Researcher: The target is an ANTAR domain-containing protein from Pedococcus bigeumensis: MRIMNDNRNGSAVSEGDRLIAMATGVLMAWLGMNAPRAEKCLRRIAALMETRPADLALYLVDLAEKEAAAVGRDRADSGDAER

The starting design is a 94-residue minibinder: SKAEKIVKKIMKEKDPEAIADLAQEFLEALKEGLEEDEAENEEDIETAEDFLKLFKKVVKEKKKKPDSRLESLISSMMQYIKRLFEKIDKKQNQ

The two are predicted to dock like this:
Amino acid sequence: MRIMNDNRNGSAVSEGDRLIAMATGVLMAWLGMNAPRAEKCLRRIAALMETRPADLALYLVDLAEKEAAAVGRDRADSGDAER
Amino acid sequence: SKAEKIVKKIMKEKDPEAIADLAQEFLEALKEGLEEDEAENEEDIETAEDFLKLFKKVVKEKKKKPDSRLESLISSMMQYIKRLFEKIDKKQNQ
């Protein structure tokens, strides 16, 4: 008996969802808030700016990466992109 | 009202640090003059405080490392601070 497995729970995280989760963590650290509040903050700010949450999230993640590099991450032997 | 006068100053201001100071003043004046507001008002104020904290962080980063992308972000955030604070001010005056 063959049953199609057309279910919609396949992808747990899309690229946009991953960016939103990362930016939520950035906001938690920068603004001192818990994860639910940080995600709500991200989404409300994106709505105010009339942009997608994932687009704002990408921008925040990029900014946080530049800040982290400036703070003195000097263990780049991992072979990452130049993060 | 005091909060309304501050919002009008914000609308005319172009310096990001001055806007941040005025926005903080607005939120403080708003909290002073209103203690029995609705839950919706509290959420909008909370969002405004969070947005302001983020804005201050971005402005600080721009001062460290000037970057055209940061300038664009700051310009956008200033516009939306103005919209958000005007919205909050109008709710208080309904």

How does it sit?

Modeller: All structures and binding effects here come from computation, not measurement. Binder helix 3 lays Phe51 and Leu54 on a hydrophobic patch formed by target Leu27, Trp30, Ile45 and Leu48, flanked by salt bridges to target Arg37, Lys40, Arg44 and Glu67. Helix 4 rests on target Leu48, Met49, Tyr59 and Leu63. Each step modifies the baseline, the best design so far.

Researcher: The first step combines Glu43→Asp, Leu54→Tyr, Arg83→Tyr and Leu84→Arg. Glu43 pairs with target Lys40 and Arg44, Leu54 contacts target Leu27, Trp30 and Ile45, and Leu84 touches target Leu48, which binder Arg83 grazes. Which way, if any, would binding move?

Modeller: Sharply downward, in the prediction, with no reliable placement. Tyrosine may crowd the hydrophobic patch, but no single substitution can be blamed.

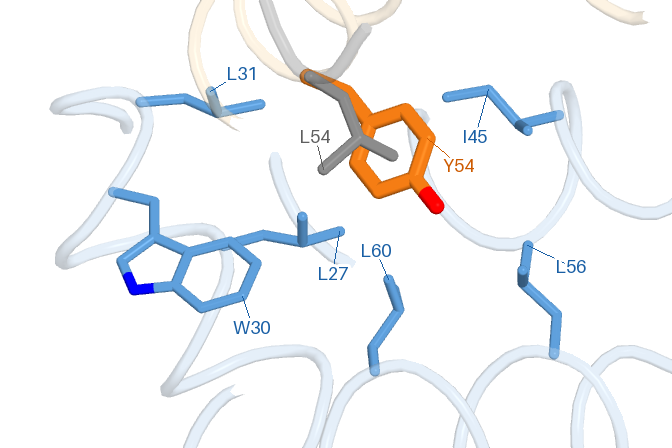
Leu54→Tyr overlaid on the earlier pose, with the old side chain gray, the new one orange, and target residues including Leu27, Trp30 and Ile45 blue. The close-ups each come from a single predicted structure, whose polar contacts are dashed; a bond that most other predictions lack is treated as absent in the text.

Researcher: Binder Asp50 forms a salt bridge with target Arg37 and touches target Met33 and Cys41. Is Asp50→Gln likely to strengthen binding?

Modeller: No, it is predicted to weaken it, and the pose becomes uncertain. Glutamine is neutral, so losing the charge pair is a plausible cause.

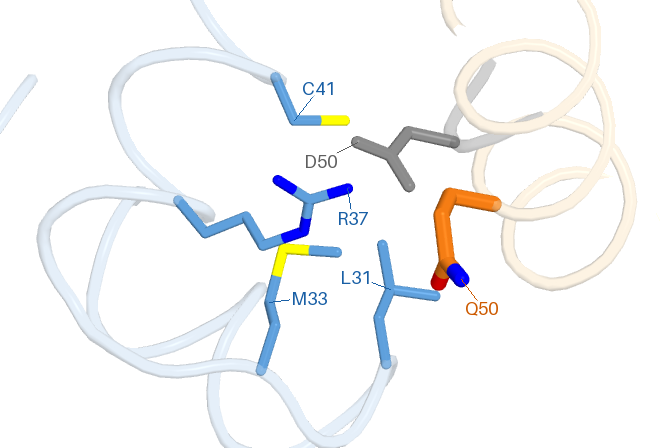
Asp50→Gln beside target Met33, Arg37 and Cys41.

Researcher: Binder Lys87 has no lasting target contact. Would Lys87→Glu bind better or worse than the baseline?

Modeller: Neither; predicted binding is about the same. Glutamate also stays out of contact, which probably explains why reversing the charge matters little. The baseline keeps lysine.

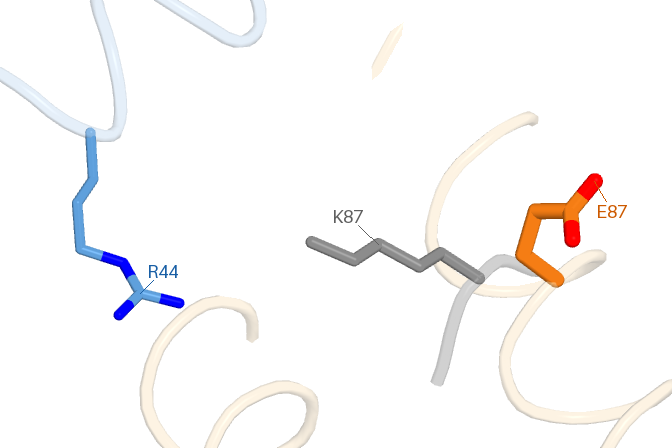
Lys87→Glu with target Arg44.

Researcher: Binder Glu61 lies against target Leu63 and Glu67. Is it true, as my colleague thinks, that Glu61→Leu binds more poorly?

Modeller: No, it is predicted to bind more strongly, and it joins the baseline. Leu61 meets target Trp30 and Glu67, while binder Phe51 gains target Met49 and binder Thr47 loses target Arg44. The benefit probably comes from removing repulsion between acids and fitting leucine's particular shape against the tryptophan.

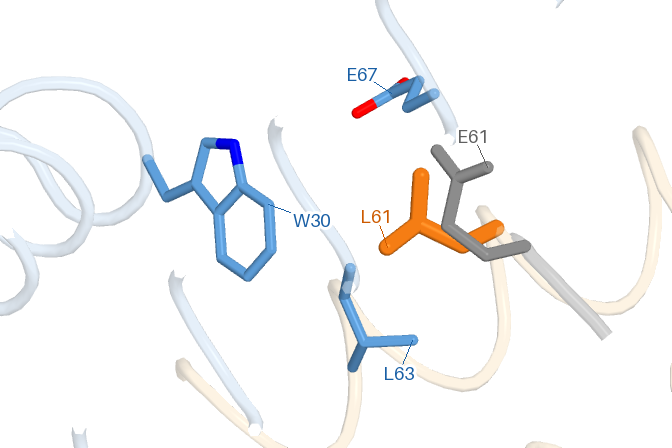
Glu61→Leu beside target Trp30, Leu63 and Glu67.

Researcher: Binder Leu54 now sits among target Trp30, Ile45 and Leu60. In what direction, if any, would Leu54→Asn move binding?

Modeller: Steeply downward, as modelled, and no dependable pose emerges. Asparagine's polar amide would likely give up water without finding hydrogen-bond partners in this greasy patch.

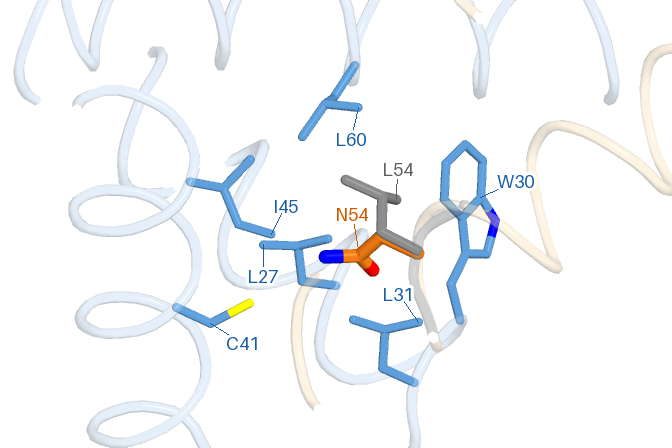
Leu54→Asn overlaid on the earlier pose, among target Trp30, Ile45 and Leu60.

Researcher: Is Asp50→Leu likely to strengthen binding? The aspartate currently pairs with target Arg37 and touches target Cys41.

Modeller: No, computed binding is far weaker. Leucine contacts target Met33 and Cys41 but cannot form the salt bridge, and binder Leu61 trades target Trp30 for Leu63. Together with the glutamine result, this suggests position 50 needs its negative charge.

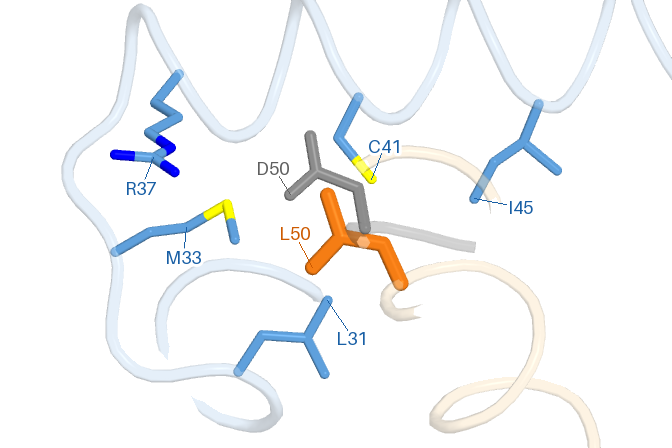
Asp50→Leu beside target Met33, Arg37 and Cys41.

Researcher: Next come Glu46→Asp, Leu61→Tyr, Leu70→Ile and Leu73→Met. Glu46 pairs with target Arg37 and Arg44, Leu61 touches target Trp30 and Glu67, Leu70 meets target Leu63, and Leu73 brushes target Met49 and Leu63. Better or worse than the baseline?

Modeller: Worse, by prediction. Met73 settles against target Met49 and Tyr59, but Asp46 loses the salt bridges, Tyr61 moves to target Leu63 and Lys66, and Ile70 only skims target Tyr59. The losses may outweigh the gain, though their shares cannot be separated.

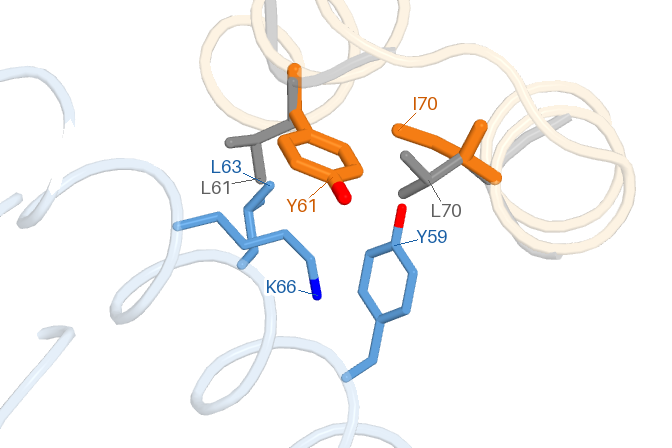
Leu61→Tyr and Leu70→Ile near target Tyr59, Leu63 and Lys66, with the old binder overlaid on the new pose.

Researcher: Binder Tyr80 rests on target Leu48 and Met49, hydrogen-bonding to the latter's backbone. Would Tyr80→Thr bind more poorly, as my colleague thinks?

Modeller: No, modelled binding is stronger, so it is carried forward. Threonine keeps both packing partners without that hydrogen bond. Binder Arg83 gains a hydrogen bond to the backbone of target Leu48, and binder Leu54 reaches target Leu27, though binder Phe51 leaves Leu48. A smaller side chain may let the helices seat better.

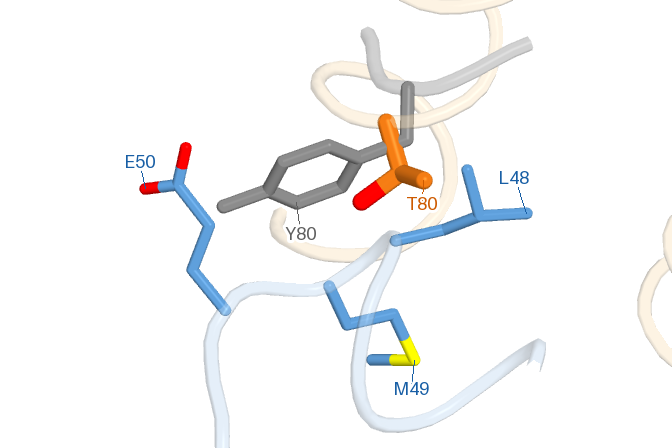
Tyr80→Thr beside target Leu48, Met49 and Glu50.

Researcher: Consider Asn41→Phe, Asp44→Leu, Phe51→Arg and Ser72→Ile. Of these binder residues, only Phe51 has steady partners, target Ile45 and Met49. Which way, if any, would binding go?

Modeller: Upward, in the prediction, and all four enter the baseline. Arg51 keeps target Ile45, presumably through its aliphatic stem, and Ile72 picks up target Met49. Phe41 and Leu44 make no consistent contact. The pose shifts: binder Lys62 reaches target Leu63 and binder Asp67 hydrogen-bonds to target Tyr59, while binder Glu43 and Glu46 lose salt bridges to target Arg44 and Arg37, respectively. The new seating may explain the gain, but credit belongs to the group.

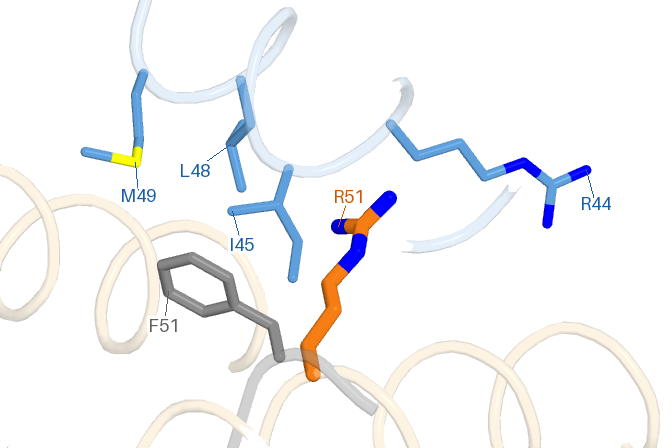
Phe51→Arg beside target Ile45, Leu48 and Met49.

Researcher: Binder Lys57 lies along target Trp30 and pairs with target Glu67. Would Lys57→Arg bind better or worse?

Modeller: Far worse, as computed, with no trustworthy pose. The charge is unchanged, so arginine's longer reach and broad tip may not suit a site requiring both packing and pairing.

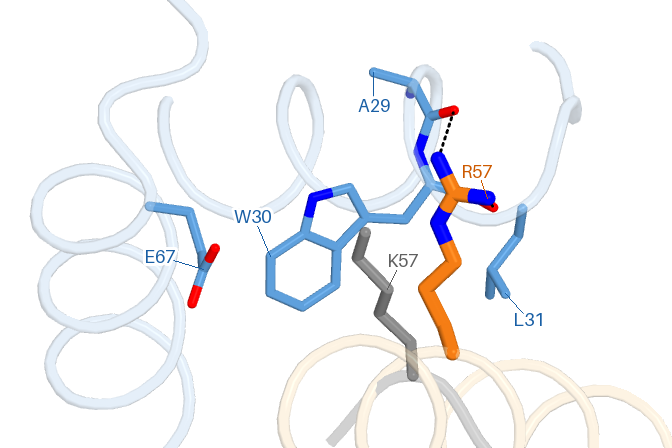
Lys57→Arg beside target Trp30 and Glu67.

Researcher: Binder Leu61 now touches target Trp30, Leu63 and Glu67. Is Leu61→Ile likely to strengthen binding?

Modeller: No, it is expected to weaken it greatly, and the placement becomes unreliable. Isoleucine is just as large but branches nearer the backbone, suggesting that shape matters beyond hydrophobicity.

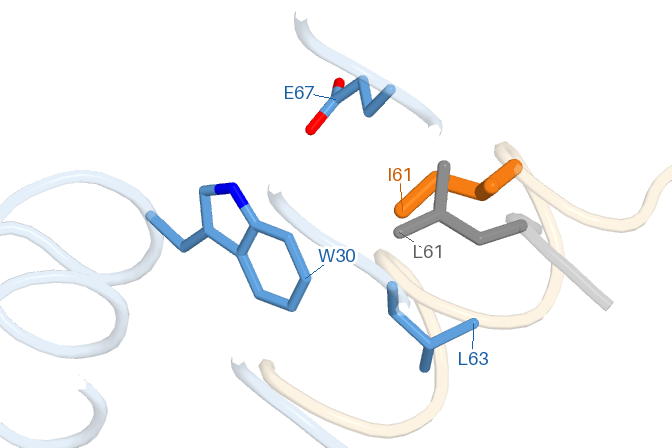
Leu61→Ile beside target Trp30, Leu63 and Glu67.

Researcher: Take Arg51→Lys, Lys57→Pro, Leu61→Ile and Asp67→Glu. On the target, the old residues respectively touch Ile45; Trp30 and Glu67; Trp30, Leu63 and Glu67; and Tyr59. My colleague expects poorer binding. Do you agree?

Modeller: Yes, predicted binding is much poorer, without a settled pose. Leu61→Ile is already damaging alone, and proline probably disrupts helix 3. The other substitutions cannot be judged from this.

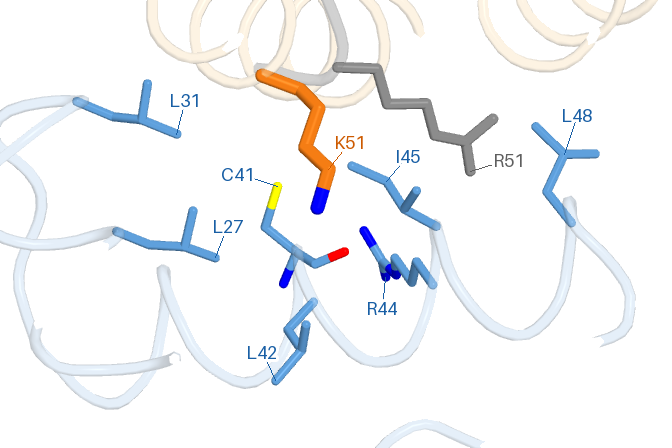
Arg51→Lys overlaid on the earlier pose, near target Arg44, Ile45 and Leu48.

Researcher: In what direction, if any, would Leu61→Ala move binding, given leucine's contacts with target Trp30, Leu63 and Glu67?

Modeller: Far downward, by prediction, and the binder finds no clear seat. Alanine's methyl group is probably too short to span those partners.

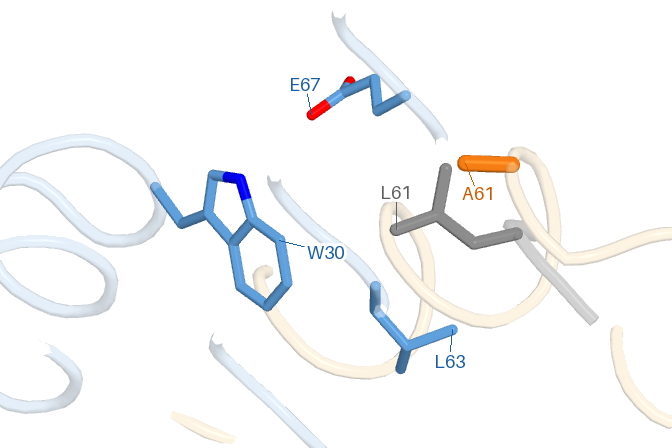
Leu61→Ala overlaid on the earlier pose, near target Trp30, Leu63 and Glu67.

Researcher: Now Asp50→Arg, Lys53→His, Lys62→Asp and Asp67→His. Asp50 contacts target Met33 and Arg37, and the others touch target Leu31, Leu63 and Tyr59, respectively. Is stronger binding likely?

Modeller: No, modelled binding is much weaker, with the pose unresolved. Arg50 would face a like charge in target Arg37, a plausible cause, although the other substitutions may contribute.

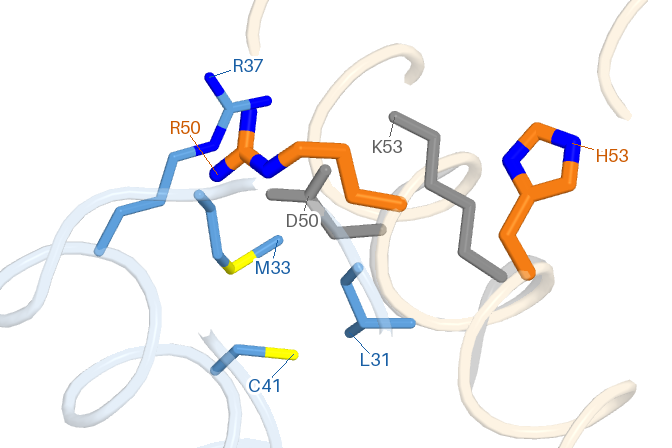
Asp50→Arg and Lys53→His overlaid on the earlier pose, near target Leu31, Met33 and Arg37.

Researcher: This step has Leu54→Met, Lys62→Tyr, Arg69→Asp and Gln79→His. Leu54 contacts target Leu27, Trp30, Ile45 and Leu60, and Lys62 touches target Leu63. Arg69 meets target Tyr59 and hydrogen-bonds to the backbone of target Asp55, while Gln79 grazes target Leu48. Better or worse?

Modeller: Much worse in the prediction, which gives no secure placement. Flexible methionine may fit the patch less snugly, and aspartate cannot donate arginine's hydrogen bond, but neither effect is isolated.

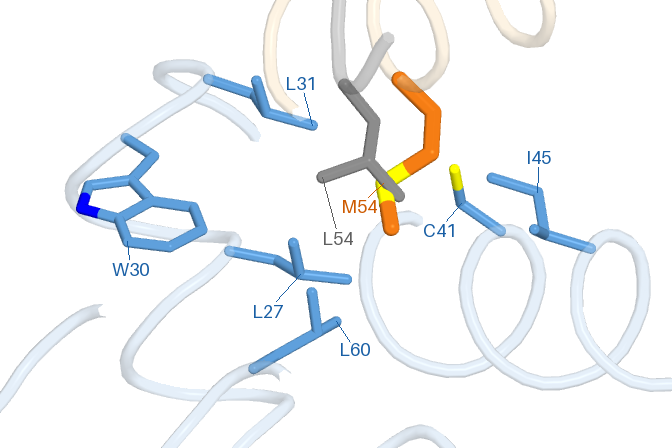
Leu54→Met overlaid on the earlier pose, among target Leu27, Trp30, Ile45 and Leu60.

Researcher: What about Leu54→Ile, Leu61→Met, Ile72→Val and Gln79→Ile? Both leucines contact target Trp30 and its surroundings, Ile72 touches target Met49, and Gln79 brushes target Leu48. Is my colleague right to expect poorer binding?

Modeller: Yes, computed binding is far poorer, and the pose is indeterminate. All the new side chains are hydrophobic, so altered fit is a likelier cause than polarity, though the responsible position is unclear.

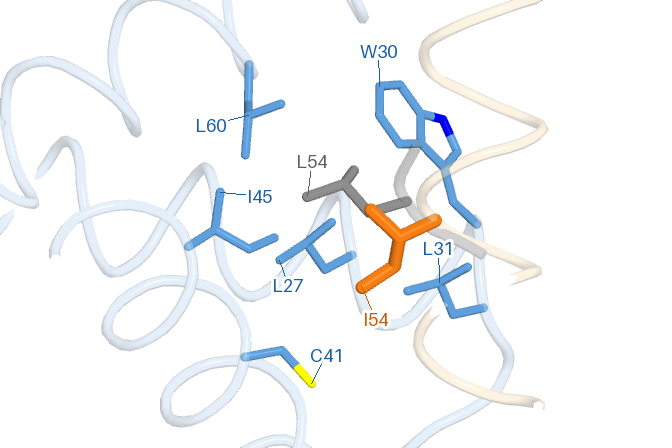
Leu54→Ile among target Leu27, Trp30, Ile45 and Leu60.

Researcher: Consider Leu54→Ile, Lys57→Arg, Lys62→Tyr and Ser76→Ala. Leu54 fills the hydrophobic patch, Lys57 contacts target Trp30 and Glu67, Lys62 meets target Leu63, and Ser76 touches target Leu48. Which way, if any, would binding move?

Modeller: Strongly downward, as predicted, with no credible pose from which to read contacts. Lys57→Arg could suffice, given its effect alone, so this says little about the others.

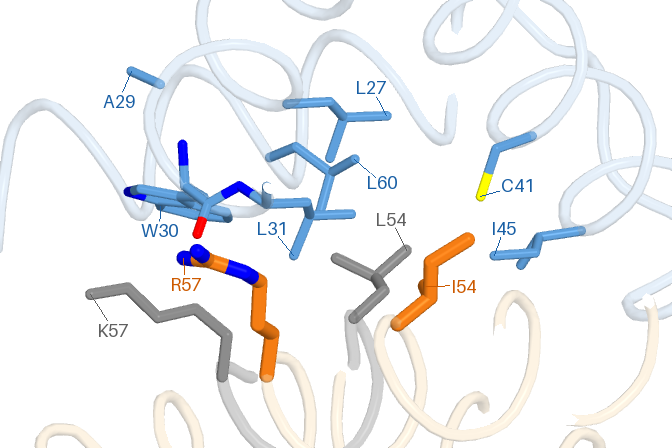
Leu54→Ile and Lys57→Arg overlaid on the earlier pose, near target Leu27, Trp30 and Ile45.

Researcher: Which design comes out best overall?

Modeller: The one carrying Glu61→Leu, Tyr80→Thr, Asn41→Phe, Asp44→Leu, Phe51→Arg and Ser72→Ile. Its interface is confidently modelled, and it is predicted to bind far better than the start.

Its sequence is: SKAEKIVKKIMKEKDPEAIADLAQEFLEALKEGLEEDEAEFEELIETAEDRLKLFKKVVKLKKKKPDSRLEILISSMMQTIKRLFEKIDKKQNQ

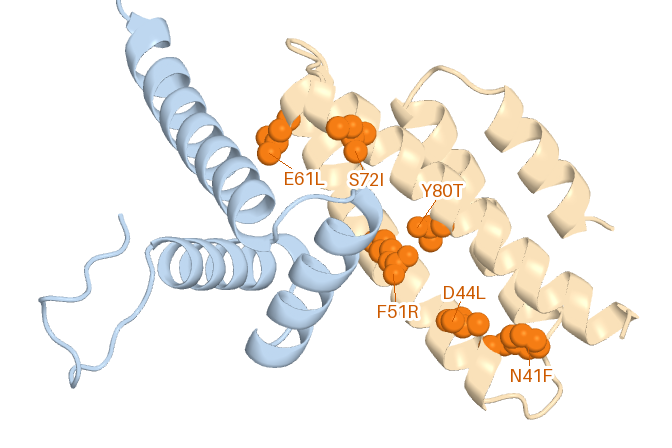
The final complex, with the target pale blue, the binder pale orange and side chains that differ from the start as orange spheres.

Researcher: What does this target want from a binder?

Modeller: The predictions favor a closely fitted hydrophobic center around target Trp30, supplied by leucines at binder positions 54 and 61. Around it they favor matched charges: binder Asp50 opposite target Arg37, and binder Lys57 reaching along target Trp30 to Glu67.

Threonine is preferred to tyrosine at binder position 80, although it is not a steady contact in the final pose. That pose also puts binder Ile72 and Leu73 on target Met49, binder Arg51 on target Ile45, and binder Asp67 and Arg69 on target Tyr59, though no step isolates their contributions.

The predictions argue against removing the acid at binder position 50, putting a polar amide at 54, or using an acidic, tiny or differently branched side chain at 61. Even conservative substitutions, Lys57→Arg and Leu61→Ile, carry large predicted costs beside target Trp30.